# Mutating a nanobody against a Rhodococcus Mov34/MPN/PAD-1 family protein

The target, a Mov34/MPN/PAD-1 family protein from Rhodococcus, or possibly one domain of it: MTSRRRTVKRAQQVTITQAALASAEKAAWAALPFETGGILIGWRHEATVHIVDTLEVADGRAESHTYRRIHSAAQKHLDAYLAEHDDPHLGYIGEWHTHPRPQSPSPLDLASLRSVAQQLTSPIALLVVAVDPDRSGTTAHVRIGGRARFNRVTVTAASLDVLP

The starting nanobody: QVQLQESGGGLVQAGGSLRLSCAASGSISKFNVVGWYRQAPGKLRELVAAIRNSGKIHYADSVKGRFTISRDNAKNTVYLQMNSLKAEDTAVYYCNARTSRVGGPNEYWGQGTQVTVSS

Backbone model:
Amino acid sequence: MTSRRRTVKRAQQVTITQAALASAEKAAWAALPFETGGILIGWRHEATVHIVDTLEVADGRAESHTYRRIHSAAQKHLDAYLAEHDDPHLGYIGEWHTHPRPQSPSPLDLASLRSVAQQLTSPIALLVVAVDPDRSGTTAHVRIGGRARFNRVTVTAASLDVLP
Amino acid sequence: QVQLQESGGGLVQAGGSLRLSCAASGSISKFNVVGWYRQAPGKLRELVAAIRNSGKIHYADSVKGRFTISRDNAKNTVYLQMNSLKAEDTAVYYCNARTSRVGGPNEYWGQGTQVTVSS
């Protein structure tokens, strides 16, 4: 029996509250034909990332938010949010943005997530809400960036469970 | 890069007291949250107590009134005073420190210290 504790566990699951997802979806529709985005608020517990809020950091641009581009504006929003919430579990857990077409995260989105994850000790989530105007629907895509054994950074797809 | 080391665990009789310490290898004043978690065998790790850089403190309902968290920024140490200990307090206690920065959240854990409460 080999030790199971030598394997680095990665976040296998992401949960999101129905309200947080609805807020991101509403922002996605309102931003058409442009993209919008912001930061994810939540907490981590073992192998799971829990998204409880999506904060829009609208800087008026018609391009995908990168982790670097929204950093300073997003910090002000995060500080204000945390000042109004006493739950010590809550913090920044990742970023989100929208696609005005039914497209999954792009190679550029994944490269940006990998770049951010290289600077972190904790997993970081990317939520992409893709709008399908032709079918009047949305699809949520989730990716997790994090460190594996020997400090290697990986980006993986994760299941997304929507909670009440 | 910060390292956290817990001390003060051990075996104690029900009704007794223990004081846990968590020594950090660097400044703890830069963390948004420092605190204590615990994990009993077969159970999920749970938050016990936390203190924000604002000074706000949170306790789990199960320990409120019996446990007190404090910190000494000059000594880079976080304390957990545990009074009126019960058998259900038996667990490994972990020190935790987090920053909440956009694009750069960092979280650090100690290795844990065993607390065993005998009846």

The site has two main parts. The target's Asp86–Leu90 loop lies mostly against the nanobody's CDR2 and framework. CDR3 sets Val102 into a pocket formed by target Ile39, Tyr92 and the helix residues His71, Ala74, Gln75 and Leu78, and also reaches target Leu120 and Thr121.

All structures and binding changes here are computed, not measured, and reflect how a structure prediction model scores each variant's interface. Numbering runs sequentially along each chain rather than by an antibody scheme. Every mutation is in the nanobody, and each mutant is compared with the parent sequence, the best design so far.

## 1. What does p.Tyr108Arg do in CDR3?

Prediction: Computed binding goes down, so the parent sequence stays. Tyr108 only grazes target Thr121, and arginine finds no lasting partner. The backbone of neighbouring nanobody Glu107 also loses its hydrogen bond to Thr121, suggesting that a peripheral residue can help position the loop.

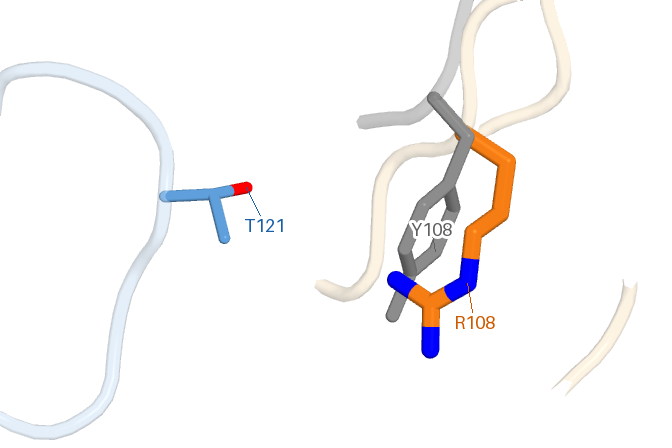
The p.Tyr108Arg mutation near target Thr121, with the old side chain gray, the new one orange and the target blue. Only one of the repeated predictions is pictured each time, with dashes for its possible hydrogen bonds; only those that persist from model to model count as bonds in the text.

## 2. How does p.Lys56His in CDR2 fare with p.Val102Phe in CDR3?

Prediction: The pair is predicted to be strongly deleterious and is dropped. In the parent sequence, Lys56 forms a salt bridge with target Asp86 and Val102 occupies the pocket. The mutant cannot be placed reliably, so its contacts are unknown. Phenylalanine may be too bulky, but either mutation could be responsible.

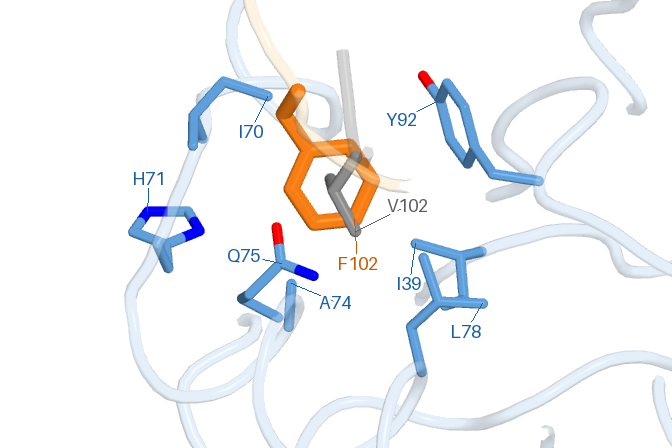
The p.Val102Phe mutation among target Ile39, Ala74, Leu78 and Tyr92.

## 3. What follows from p.Pro105Leu and p.Glu107Asn in CDR3?

Prediction: Together they are predicted to be neutral, and neither is kept. Leucine retains proline's contacts with target Tyr92 and Leu120, adds Arg44, Ile93 and Ser122, and forms backbone hydrogen bonds with Thr121 and Ser122. Asn107 preserves the backbone bond to target Thr121. Further hydrogen bonds appear elsewhere, but packing against target Asp86 and Ile39 is lost, perhaps offsetting the gains.

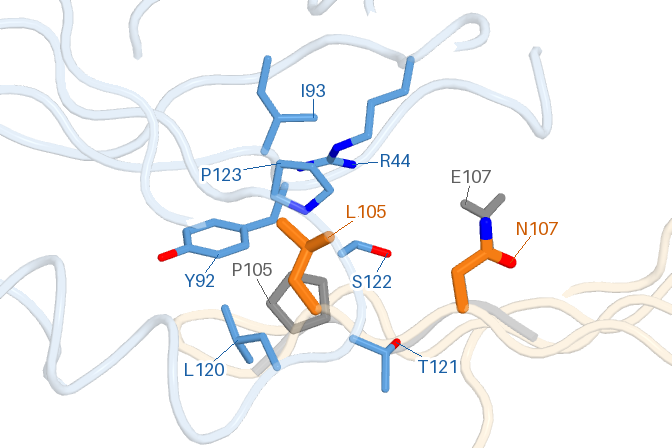
The p.Pro105Leu and p.Glu107Asn mutations beside target Arg44, Tyr92, Leu120 and Thr121.

## 4. What happens when p.Ser100Glu lengthens a CDR3 side chain?

Prediction: Computed binding goes up, and this mutant becomes the parent sequence. Serine only skims the target. Glutamate rests against target Leu82 and Gly91 and hydrogen-bonds to the backbone of Tyr92, while its own backbone bonds to target Gln75. Its length probably lets it pack while delivering a hydrogen-bond acceptor to the target's main chain.

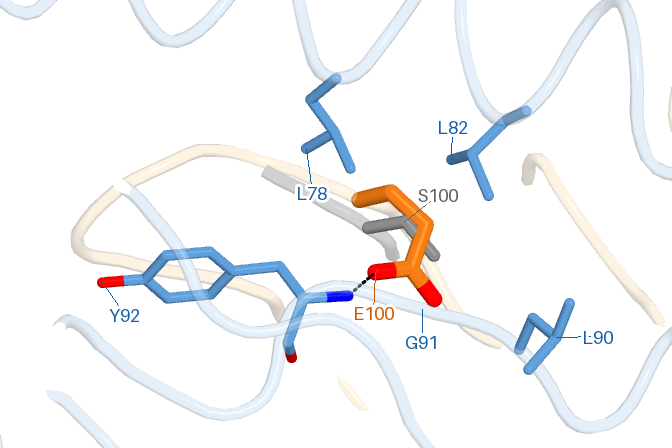
The p.Ser100Glu mutation beside target Leu82, Gly91 and Tyr92.

## 5. How does CDR3 respond to p.Arg101Ser with p.Pro105Met?

Prediction: This mutant is expected to be a weaker binder and is set aside. Position 101 makes only glancing contact with either side chain. Methionine loosens the packing that proline had with target Tyr92 and Leu120, and nanobody Glu100 loses its backbone bond to target Gln75. The loop may have shifted, through either mutation.

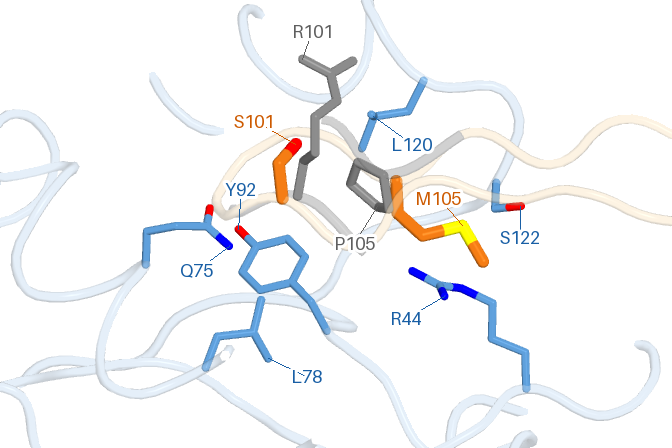
The p.Arg101Ser and p.Pro105Met mutations near target Gln75, Tyr92 and Leu120.

## 6. What about p.Val102Met with p.Pro105Trp in CDR3?

Prediction: Computed binding goes down sharply, and the parent sequence stands. Valine and proline both lie against target Tyr92, so enlarging both could crowd that surface. The model gives no dependable arrangement of the complex against which to check this idea.

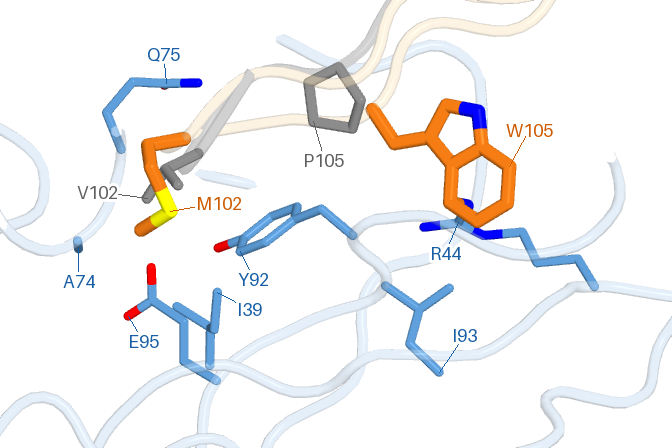
The p.Val102Met and p.Pro105Trp mutations near target Ile39, Arg44, Gln75 and Tyr92.

## 7. What does p.Val102Trp do alone?

Prediction: The mutant is far inferior by the score and is discarded. Tryptophan keeps most of valine's partners and reaches target His71 and Glu95, but gives up Leu78, while nanobody Pro105 comes away from target Leu120. The pocket seems to suit a compact side chain, with a large ring displacing the surrounding loop.

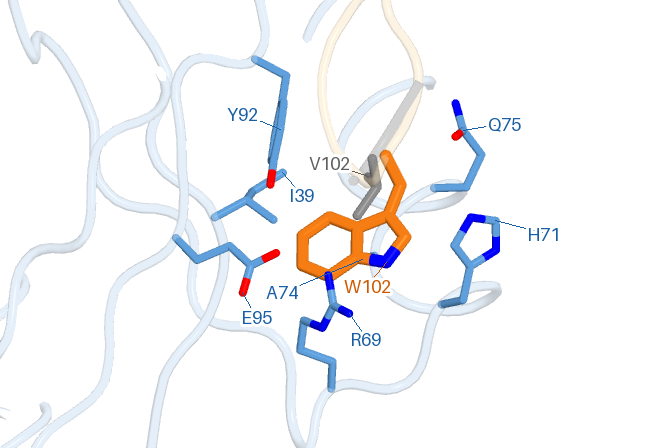
The p.Val102Trp mutation among target Ile39, His71, Tyr92 and Glu95.

## 8. How do the adjacent CDR3 mutations p.Val102Asn and p.Gly103Ser fare?

Prediction: A much weaker binder is expected, so both are dropped. Valine provides nonpolar packing, and the glycine backbone hydrogen-bonds to target Tyr92. Burying a polar amide may be costly, and serine may restrict the turn, but without a trustworthy structure these remain guesses.

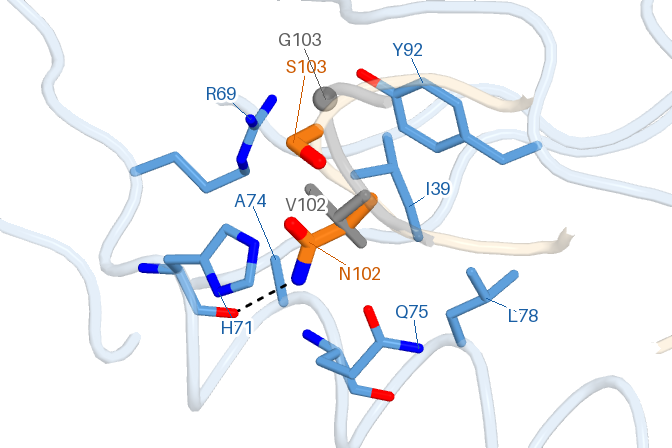
The p.Val102Asn and p.Gly103Ser mutations near target Ile39, Gln75, Leu78 and Tyr92.

## 9. What comes of p.His58Tyr in CDR2 with p.Gly104Ala in CDR3?

Prediction: The pair is predicted to be beneficial, and both enter the parent sequence. Histidine lies against target Pro88, whereas tyrosine covers His89 too. Ala104, like the glycine, only brushes target Leu120. The broader aromatic contact is a plausible cause, although alanine could also help by stiffening CDR3.

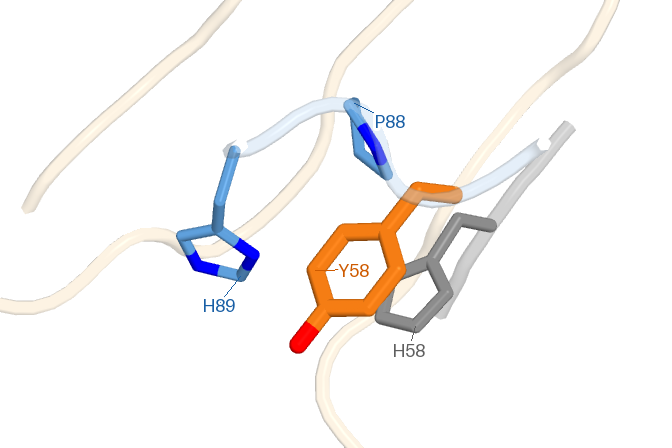
The p.His58Tyr mutation beside target Pro88 and His89.

## 10. What is the effect of p.Arg52Met with p.Lys56Arg in CDR2?

Prediction: This mutant is superior by the score and becomes the parent sequence. Position 52 trades a hydrogen bond to the backbone of target Asp87 for packing against Asp86 and Pro88. Arg56 maintains the salt bridge to target Asp86, while nanobody Val102 loses contact with target Arg69. Nonpolar cover may suit the target loop, though neither mutation is tested alone.

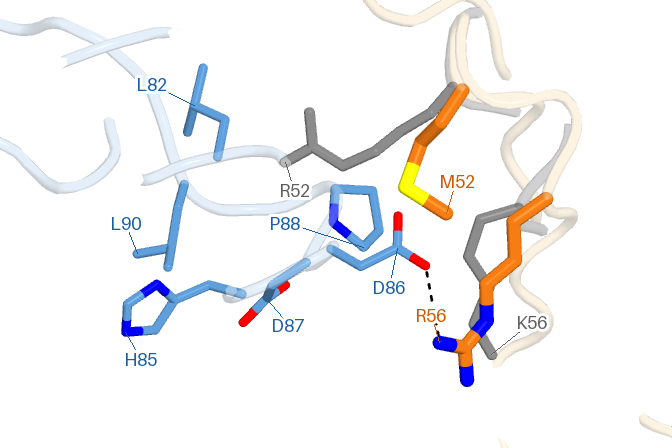
The p.Arg52Met and p.Lys56Arg mutations along target Asp86, Asp87 and Pro88.

## 11. Where do p.Met52His in CDR2 and p.Glu100Met in CDR3 lead?

Prediction: Computed binding goes down steeply, and neither is retained. No reliable complex emerges, so only chemistry offers clues. Methionine cannot reproduce glutamate's hydrogen bond to target Tyr92, and histidine may fit target Asp86 and Pro88 less well than the flexible Met52.

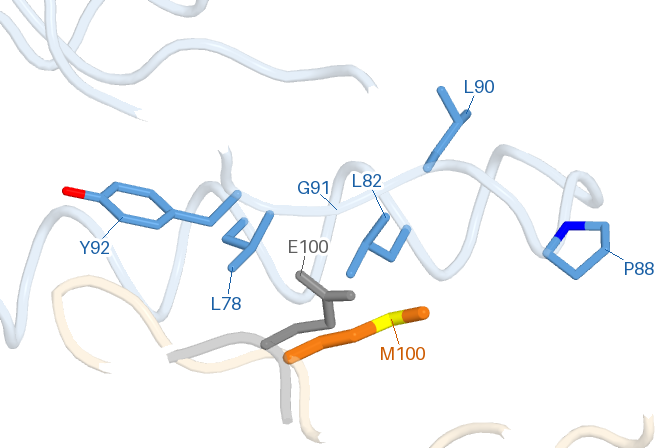
The p.Glu100Met mutation near target Leu82, Gly91 and Tyr92.

## 12. What does p.Ser54Gly change in CDR2?

Prediction: It is predicted to be neutral, and the parent sequence keeps serine. A faint contact with target Asp86 disappears, while nanobody Ala50 settles against target Pro88. The serine side chain apparently contributes little.

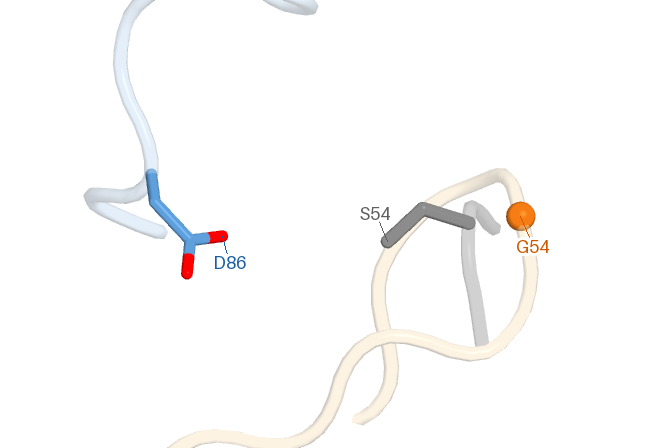
The p.Ser54Gly mutation near target Asp86.

## 13. How does p.Arg56Tyr in CDR2 combine with p.Asn106Ala in CDR3?

Prediction: The mutant is expected to be a stronger binder, and both mutations are carried forward. Tyrosine stays against target Asp86 without the salt bridge. Nanobody Val33 and Ala50 now meet target Pro88, and nanobody Met52 reaches target Asp87. Ala106 sheds asparagine's marginal contacts, and nanobody Glu107 loses its backbone bond to target Thr121. Closer packing around the target loop may outweigh the lost polar interactions, but the credit cannot be divided.

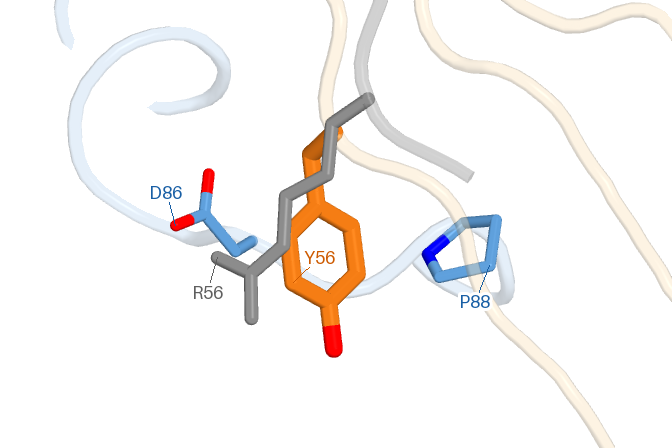
The p.Arg56Tyr mutation beside target Asp86 and Pro88.

## 14. What results from p.Ser54Tyr in CDR2 with p.Val102Leu in CDR3?

Prediction: The combination is predicted to be highly deleterious and is not kept. Unlike serine, Tyr54 engages the target, touching Ala83 and hydrogen-bonding to Asp86 and the Leu82 backbone. Leucine remains in the pocket but loses target His71. Nanobody Gly103 loses its bond to target Tyr92, and nanobody Val33 leaves target Pro88. Even one extra carbon in the pocket may disturb CDR3, though the tyrosine could share the blame.

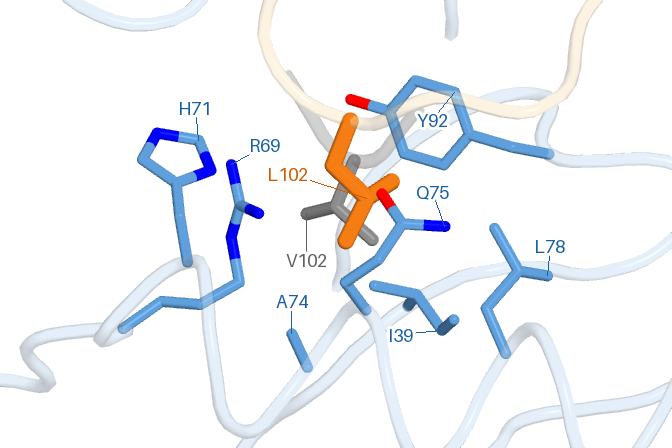
The p.Val102Leu mutation among target Ile39, His71, Leu78 and Tyr92.

## 15. What happens when p.Ala50Gly removes a methyl group from CDR2?

Prediction: Computed binding is about unchanged, and alanine stays. Position 50 loses its contact with target Pro88, as does nanobody Val102 with target His71. Other nanobody residues still surround Pro88, which may make the methyl group dispensable.

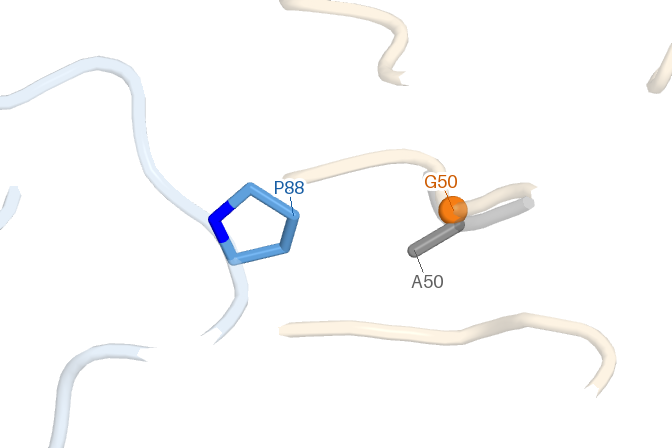
The p.Ala50Gly mutation beside target Pro88.

## 16. How do p.Met52Gln in CDR2 and p.Glu100Asn in CDR3 perform?

Prediction: This mutant is far inferior by the score, leaving the parent sequence in place. Glutamine keeps target Pro88 but loses Asp86 and Asp87. Asparagine keeps target Gln75 and Leu82 but loses Gly91 and the hydrogen bond to Tyr92, perhaps because it is shorter than glutamate. Nanobody Tyr58 and Val102 also lose target His89 and Ile39, respectively. Both parts of the site loosen, and either mutation may contribute.

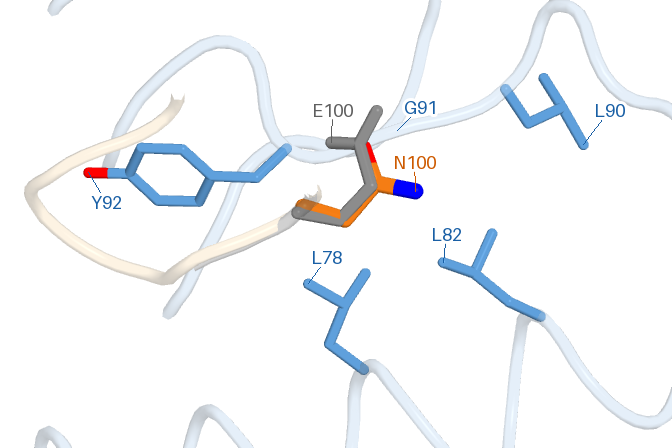
The p.Glu100Asn mutation near target Leu82, Gly91 and Tyr92.

## 17. What does p.Arg98Trp do at the base of CDR3?

Prediction: Computed binding goes down, so arginine is retained. It hydrogen-bonds to the backbone of target Pro88 and Leu90, whereas tryptophan leans on target Arg44 instead. That packing seems a poor substitute for a long hydrogen-bond donor that reaches the loop's carbonyls.

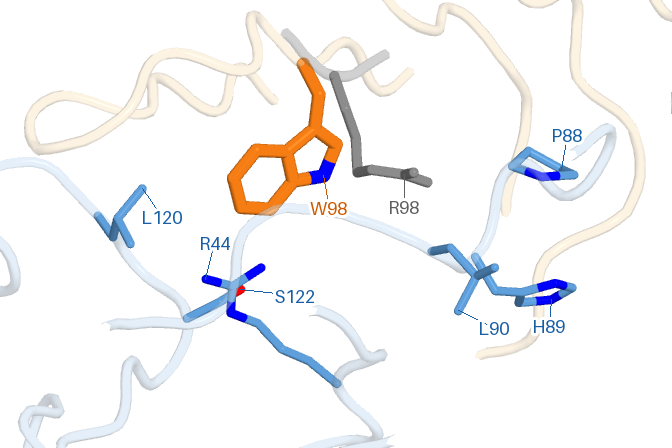
The p.Arg98Trp mutation near target Arg44, Pro88 and Leu90.

## The resulting nanobody

The best design by the score: QVQLQESGGGLVQAGGSLRLSCAASGSISKFNVVGWYRQAPGKLRELVAAIMNSGYIYYADSVKGRFTISRDNAKNTVYLQMNSLKAEDTAVYYCNARTERVGAPAEYWGQGTQVTVSS

It carries p.Arg52Met, p.Lys56Tyr, p.His58Tyr, p.Ser100Glu, p.Gly104Ala and p.Asn106Ala. Its interface is modelled with confidence, and it is expected to be a much stronger binder than the starting nanobody.

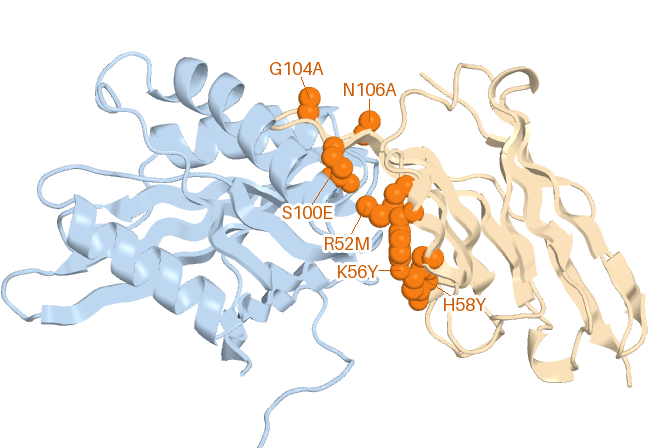
The final complex, with the target pale blue, the nanobody pale orange and side chains that differ from the start as orange spheres.

## What this target wants from a binder

In CDR3, the predictions favor compact, nonpolar valine at 102 and polar groups that hold the target's backbone: Arg98 for target Pro88 and Leu90, and Glu100 for target Tyr92. Nanobody Gly103 and Pro105 also engage Tyr92, although leucine at 105 is tolerated in one pairing.

Around the target's Asp86–His89 stretch, they favor nonpolar and aromatic cover from nanobody Met52, Tyr56 and Tyr58, each introduced alongside another mutation. Nanobody Val33 and Leu47 add to that cover, and a salt bridge to target Asp86 appears optional.

The predictions discourage tryptophan at nanobody position 98 or 102 and arginine at 108. Every mutant that replaces Val102 or Glu100 scores far lower, though all except p.Val102Trp carry a second mutation. They also argue against adding bulk merely to gain contacts, since new ones can come at the cost of the existing fit.